# Designing a nanobody against the ribosomal silencing factor RsfS

Target, RsfS from Silvanigrellales: MNANTMKTTITVGDKELSHEDLAMLAIAVALDKKAVRPTAMDLRSVGAFTELFSIVSASNPRQVYAVAEAIRQFFKSRLGIMPVSVDGLESCTWVLIDYGFLFVHVFQEPTRELYQLEQLWSKAHIIPVSEEKCQELYQEVVENTNTVLSGESEFSQNSMA

Starting nanobody: QVQLQESGGGLVQAGGSLRLSCAASGNISSSSIMGWYRQAPGKEREFVAGILKRVASYADSVKGRFTISRDNAKNTVYLQMNSLKPEDTAVYYCAAFQPSDGGKYWGQGTQVTVSS

Folding the sequences together gives this model.
Amino acid sequence: MNANTMKTTITVGDKELSHEDLAMLAIAVALDKKAVRPTAMDLRSVGAFTELFSIVSASNPRQVYAVAEAIRQFFKSRLGIMPVSVDGLESCTWVLIDYGFLFVHVFQEPTRELYQLEQLWSKAHIIPVSEEKCQELYQEVVENTNTVLSGESEFSQNSMA
Amino acid sequence: QVQLQESGGGLVQAGGSLRLSCAASGNISSSSIMGWYRQAPGKEREFVAGILKRVASYADSVKGRFTISRDNAKNTVYLQMNSLKPEDTAVYYCAAFQPSDGGKYWGQGTQVTVSS
């Protein structure tokens, strides 16, 4: 796919979100569900065409499920973004949510240690993750979408039109 | 229950090319990470190339010479190896790691020998 034909931002209310913002937002939602060890990686720097990774850890399959579903529901209800695919929900040892431009990985910690996914792309740029800035971004999106959701989401109308 | 079968190894002179294939059977997911590792005599197994859907990664030692690709319709991953060097001599293993069952699968390996 030619990078010049893909959108690089998503508009939510009056805020414009980059793909990096979306990677951070997935992490912010995960942290709200008590996930740990967030990592954001820019794969475009190592030959990947358009993809970013957000990677988090959970302690057990029930938490993996809760984190993955929280991300999916937040992206759907607040951003109007649906994944291309979701895999791994049956076992919840590793869930992959494919948004096209962003892969969200939710791991049980032992599975993450086994695969060491970050090492496969060790030359990728690591995007710094600040929990404070993640919380600010999360709150800003919630505030911008609470008004829109209570009055009928403009984002949802744009996605449907 | 994924089974991996490599093919395409052999003897080649330096500067030559080989194409490795790895056919996957069983319940392989399109979200699996598939890739190639290699092990030379007396050395630890090392990563060569991997692919997750459309995102490829390469070891520095092979970048620009090797290309990984995947045909989901055939459940097959390929490694095109160009400009081969004697230090590429190794047993090459196909691997698959997938979210759907948390499984880690290995093939039996195929020998690649690059003569000077």

The modelled site on RsfS combines a hydrophobic patch, including Trp94, Phe103, Tyr115, Leu120 and Trp121, with the acidic residues Glu51, Asp87 and Asp98. Residues are numbered sequentially along each chain, without an antibody numbering scheme.

All structures and outcomes here are computed predictions, and none has been tested experimentally. Each trial makes a replacement in the parent sequence, the leading design at that point, and is judged against it. The parent changes only where stated.

## The CDR2 and CDR3 loops

Trial 1. If the parent sequence acquires V55K, which way does binding move?

Prediction: Sharply downward. The binder's Val55, in CDR2, nestles among the target's Leu43, Ala48, Glu51 and Trp121. With lysine, no reliable bound arrangement emerges. A long, charged side chain probably fits poorly in this largely nonpolar space.

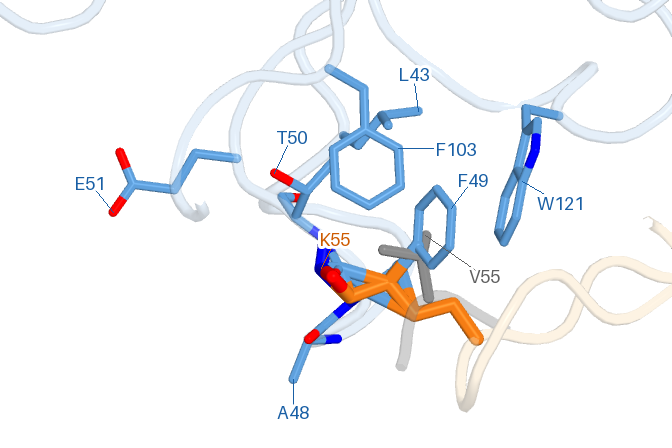
V55K near the target's Leu43, Ala48, Glu51 and Trp121, with the old side chain gray, the new one orange and target residues blue. Here and below, any dashes link polar atoms that lie close in one sampled model; the text goes by what most predictions agree on, which may be fewer bonds.

Trial 2. Would you expect D101G to loosen the binder's hold?

Prediction: No, it tightens it, and this variant becomes the parent sequence. In CDR3, the aspartate only grazes the target's Ser91, and the glycine only grazes its Tyr115. The binder's Ser31 gains a hydrogen bond to target Asp87, while its Gly102 loses a backbone bond to Tyr115. Shedding negative charge near an acidic surface, or freeing the loop, may help, but the contacts do not settle the cause.

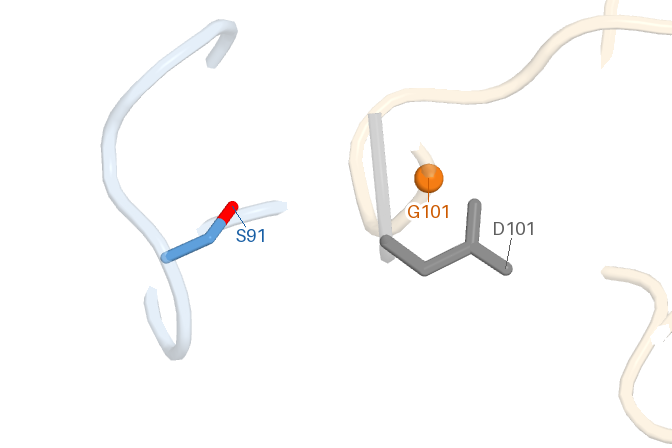
D101G beside the target's Ser91.

Trial 3. Does R54K make a better, worse or equivalent binder?

Prediction: A worse binder. Arg54, in the binder's CDR2, forms a salt bridge with the target's Glu51, hydrogen-bonds to the backbone of its Gly100 and lies against its Phe103. Lysine gives these up and merely brushes target Phe49. Positive charge alone seems insufficient without arginine's reach and broad hydrogen-bonding tip.

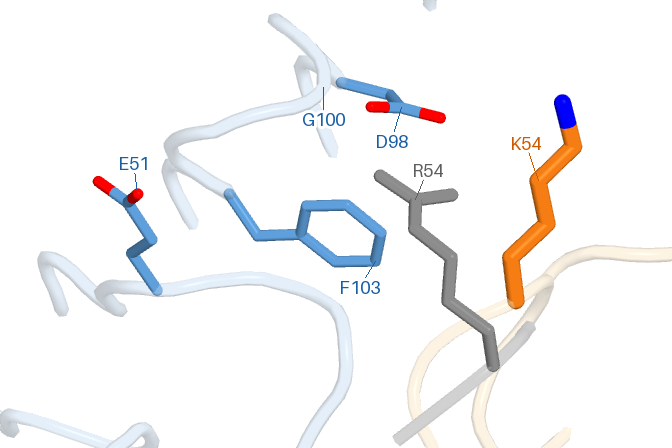
R54K with the target's Glu51, Asp98, Gly100 and Phe103.

Trial 4. Does binding rise after L52N?

Prediction: No, it falls steeply. The binder's Leu52, also in CDR2, sits against the target's aromatic Phe53, Phe103 and Trp121. The asparagine variant has no dependable placement on the target, plausibly because a polar amide is costly to bury among these rings.

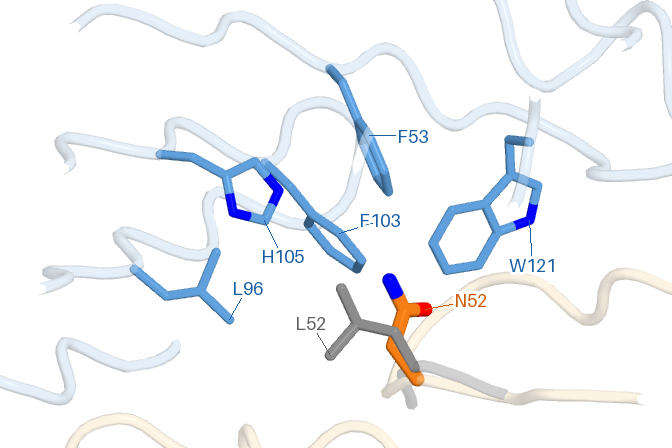
L52N, laid onto the parent's pose, with the target's Phe53, Leu96, Phe103, His105 and Trp121.

## CDR2 and neighbouring CDR1

Trial 5. What does A56V do to affinity?

Prediction: It leaves it about the same. Alanine and valine at this CDR2 position make the same backbone hydrogen bond to the target's Trp121. A main-chain contact can survive a change of side chain, and the extra bulk adds no new contact.

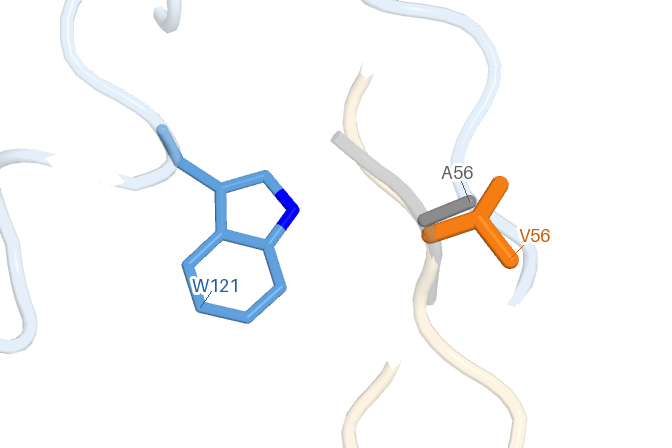
A56V beside the target's Trp121.

Trial 6. Suppose the parent sequence takes on V55F: where does binding go?

Prediction: Far downward. Phenylalanine keeps valine's contacts with the target's Glu51 and Trp121 and reaches its Phe103, but leaves its Leu43 and Ala48. The binder's Lys53 and Arg54 also lose their hydrogen bonds to target Ser85 and Gly100, respectively. Together with the lysine result, this suggests that position 55 has little room, even for a hydrophobic ring.

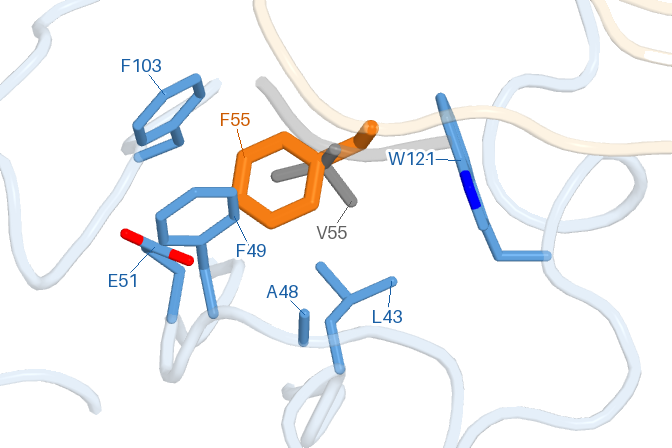
V55F among the target's Leu43, Ala48, Glu51, Phe103 and Trp121.

Trial 7. Is S31D likely to loosen the nanobody's grip?

Prediction: Yes, it loosens it greatly. The binder's Ser31, in CDR1, hydrogen-bonds to the target's Asp87. Aspartate still touches that residue, but the bond gives way to a close meeting of negative charges, whose repulsion probably explains the loss.

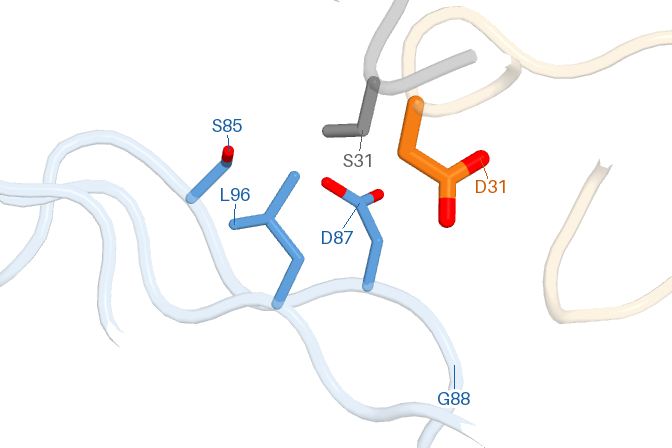
S31D with the target's Ser85, Asp87, Gly88 and Leu96.

Trial 8. How does K53R rate: better, worse or equivalent?

Prediction: Worse. The binder's Lys53, in CDR2, hydrogen-bonds to the target's Ser85, forms a salt bridge with its Asp98 and rests against its Phe103. Arginine keeps these interactions and loses only the close packing against Asp98. Its wider tip may fit less neatly, though the contacts explain little here.

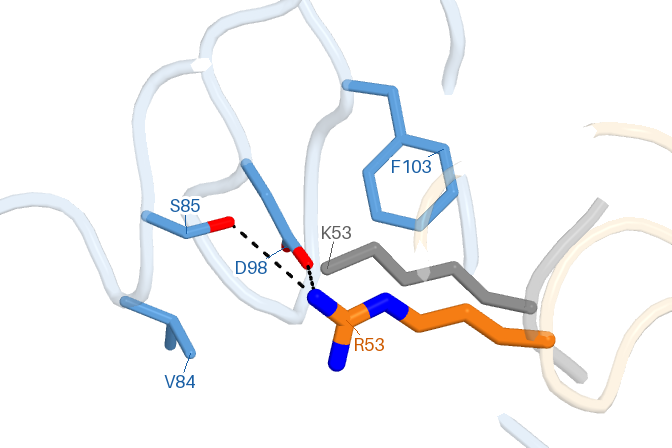
K53R with the target's Val84, Ser85, Asp98 and Phe103.

Trial 9. Does R54F increase binding?

Prediction: No, binding falls. Phenylalanine cannot reproduce arginine's salt bridge to the target's Glu51 or its hydrogen bond to target Gly100, and finds no lasting contact of its own. The binder's Val55 also parts from target Leu43. As with lysine, the loss points to arginine's particular combination of charge and shape.

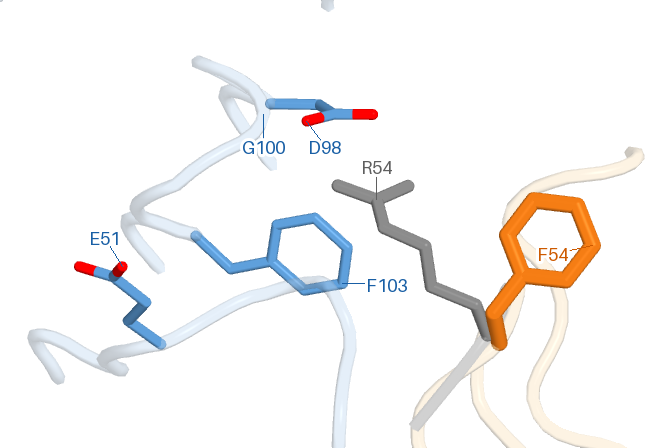
R54F with the target's Glu51, Asp98, Gly100 and Phe103.

## CDR3 along Ser91, Trp94 and Tyr115 of the target

Trial 10. What effect does Q98L have on affinity?

Prediction: It raises it, and the replacement joins the parent sequence. The binder's Gln98 only skims the target's Trp94 and Tyr115, whereas Leu98 makes a backbone hydrogen bond to Tyr115. Next door, the binder's Pro99 gains backbone bonds to target Ser91 and Thr93 while leaving Asp87. Since the new bonds use the main chain, leucine probably helps by changing how the loop settles.

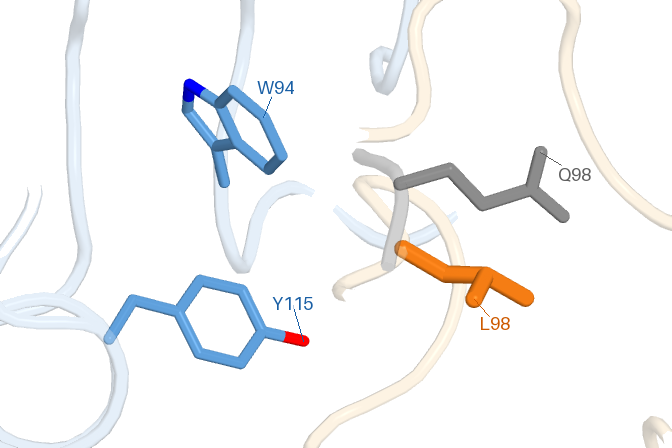
Q98L near the target's Trp94 and Tyr115.

Trial 11. If S100Y enters the parent sequence, in which direction does binding shift?

Prediction: Downward. The binder's Ser100 has only a glancing contact with the target's Ser91, and tyrosine has just as little with its Thr93. Meanwhile, the binder's Pro99 loses its backbone bond to Ser91, and its Gly101 and Lys104 lose contacts with target Tyr115. The ring seems to disturb the loop while offering nothing in return.

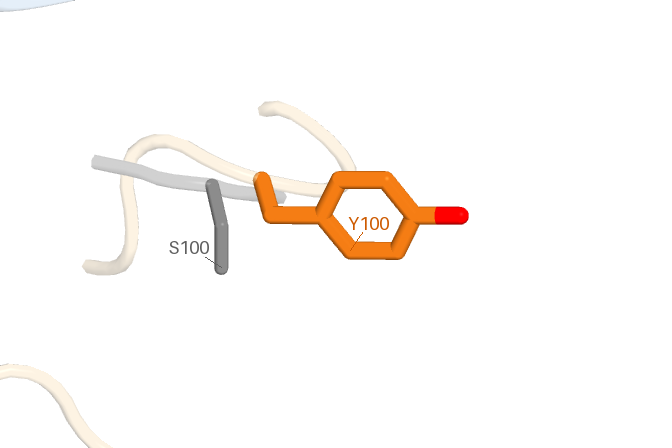
S100Y, with the old binder laid onto the new pose and no target residue close enough to be drawn.

Trial 12. Would L98E weaken the binder's hold?

Prediction: Yes, it weakens it. Glutamate retains leucine's backbone bond to the target's Tyr115, and the binder's Lys53 gains a salt bridge with target Asp87. However, the binder's Ser31, Pro99 and Gly101 lose hydrogen bonds to target Asp87, Ser91 and Tyr115, respectively. With leucine ahead of both glutamine and glutamate, a nonpolar side chain appears to support this loop better.

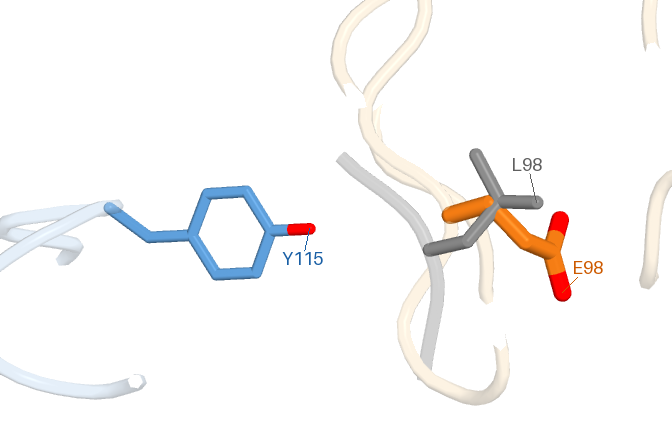
L98E beside the target's Tyr115.

## CDR2 beside the target's Trp121

Trial 13. Is the A56P variant a better binder, a worse one or an equivalent one?

Prediction: Roughly equivalent. Proline preserves the backbone hydrogen bond to the target's Trp121, as valine does. Over in CDR3, the binder's Pro99 loses its bond to target Ser91 at no evident cost. Position 56 again seems to contribute mainly through its backbone.

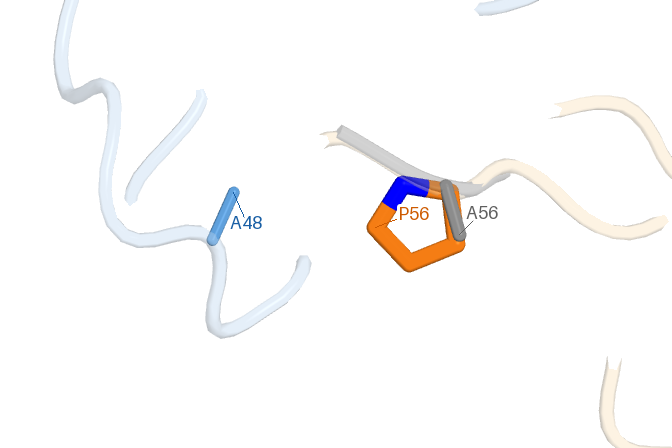
A56P near the target's Ala48.

Trial 14. Does binding go up with S57M?

Prediction: No, it drops a long way. The binder's Ser57 hydrogen-bonds to the backbone of the target's Leu120 and touches its Trp121. Methionine still meets Trp121 but has no hydroxyl to make that bond, which is the likeliest cause. The binder's Gly101 also loses its bond to target Tyr115, and closer contact between framework Asp60 and target Lys123 does not compensate.

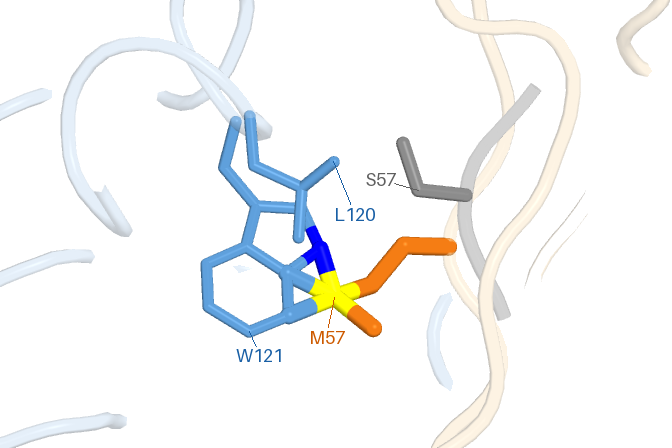
S57M with the target's Leu120 and Trp121.

## The loops around the target's Trp94

Trial 15. How does F97V affect affinity?

Prediction: It reduces it. The binder's Phe97, in CDR3, spans the target's Tyr115 and Leu120, while valine reaches only Tyr115. The binder's Pro99, Gly101 and Lys104 also lose contacts with target Thr93, Tyr115 and Leu114, respectively. The large ring probably both covers hydrophobic surface and braces the loop.

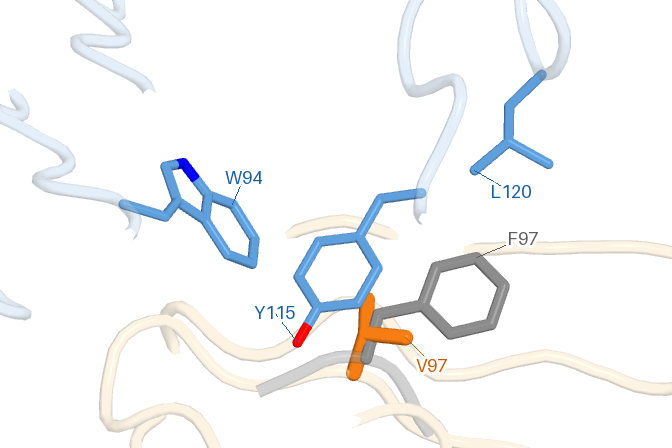
F97V with the target's Trp94, Tyr115 and Leu120.

Trial 16. Were the parent sequence to acquire P99N, which way would binding go?

Prediction: Upward, and this replacement is carried forward. The binder's Pro99 rests on the target's Trp94 and makes backbone bonds to its Ser91 and Thr93. Asparagine stays against Trp94, adds contact with target Asp87, and hydrogen-bonds instead to the backbone of target Gly88 and Trp94. Its amide offers polar groups that proline lacks, which apparently outweighs the lost bond between the binder's Gly101 and target Tyr115.

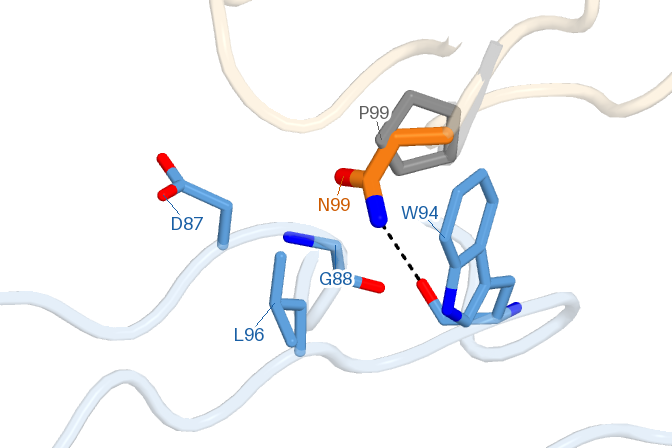
P99N with the target's Asp87, Gly88, Trp94 and Leu96.

Trial 17. Should L52Y be expected to loosen the hold on RsfS?

Prediction: Yes, drastically. The binder's Leu52 now lies among the target's Trp94, Leu96, Phe103 and Trp121. Tyrosine leaves the tryptophans, touches target Phe49 and hydrogen-bonds to target Asp87, and the whole nanobody shifts. Other new contacts form, but the binder's Ile33 and Phe47 part from target Leu120, and its Ser31 loses the bond to Asp87. Taken with the asparagine result, this suggests a pocket suited to a medium-sized nonpolar side chain.

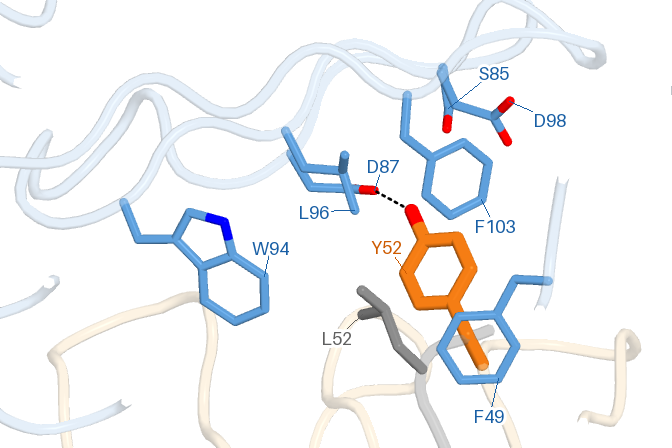
L52Y with the target's Phe49, Asp87, Trp94, Leu96 and Phe103.

Trial 18. Is the binder better, worse or equivalent with S100Q?

Prediction: About equivalent, so serine stays. Where serine just brushes the target's Ser91, glutamine lies against its Gly88 and Glu90 and hydrogen-bonds to Glu90 and the Ser91 backbone. The contacts do not explain why this brings no gain, though exposed hydrogen bonds often do little more than replace bonds to water.

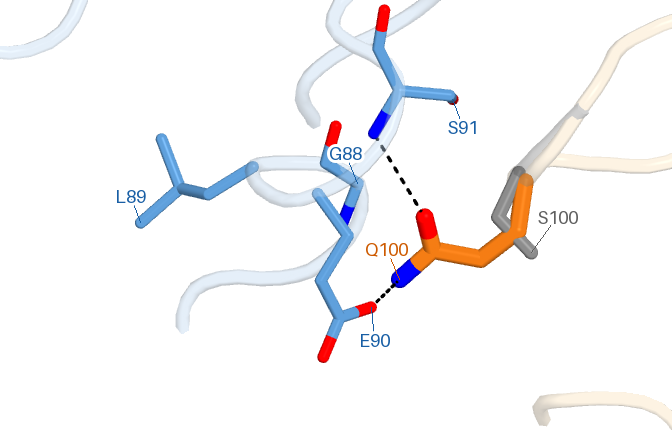
S100Q with the target's Gly88, Leu89, Glu90 and Ser91.

## What RsfS wants from a binder

The best design carries D101G+Q98L+P99N, all in CDR3. It is predicted to bind far better than the starting nanobody, and its interface is modelled with confidence.

Final nanobody: QVQLQESGGGLVQAGGSLRLSCAASGNISSSSIMGWYRQAPGKEREFVAGILKRVASYADSVKGRFTISRDNAKNTVYLQMNSLKPEDTAVYYCAAFLNSGGGKYWGQGTQVTVSS

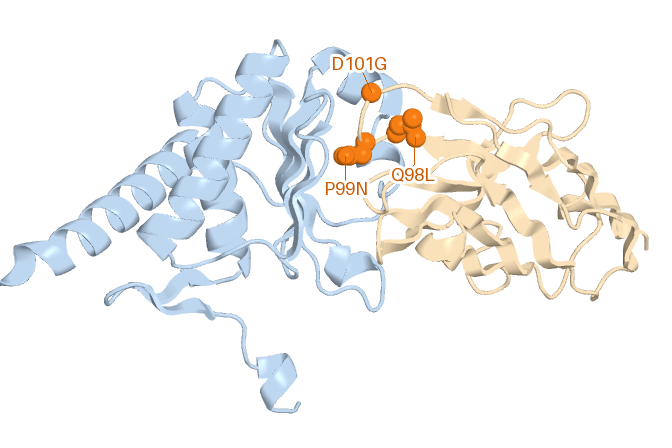
The whole final complex, with the target pale blue, the binder pale orange and the side chains that differ from the start as orange spheres.

The predictions favor a closely fitted hydrophobic centre. The binder's Leu52 and compact Val55 meet the target's Phe103 and Trp121, and its aromatic Phe97 covers target Tyr115 and Leu120. The binder's Ile33 and Phe47 also touch Leu120, but no trial varies them.

Around that centre, they favor specific polar partners: binder Lys53 for target Asp98, binder Arg54 for target Glu51 and Gly100, and serines at binder positions 31 and 57 for target Asp87 and the Leu120 backbone. In CDR3 they prefer nonpolar leucine at 98, hydrogen-bonding asparagine at 99 and glycine at 101. Binder position 56 accepts alanine, valine or proline, and position 100 accepts serine or glutamine.

The predictions argue against acidic side chains at binder positions 31, 98 and 101, the bulky rings tried at 52, 54, 55 and 100, polar or charged groups at 52 and 55, methionine at 57 and a small side chain at 97. Even exchanging lysine and arginine at 53 or 54 is predicted to weaken binding, so shape needs as much attention as charge.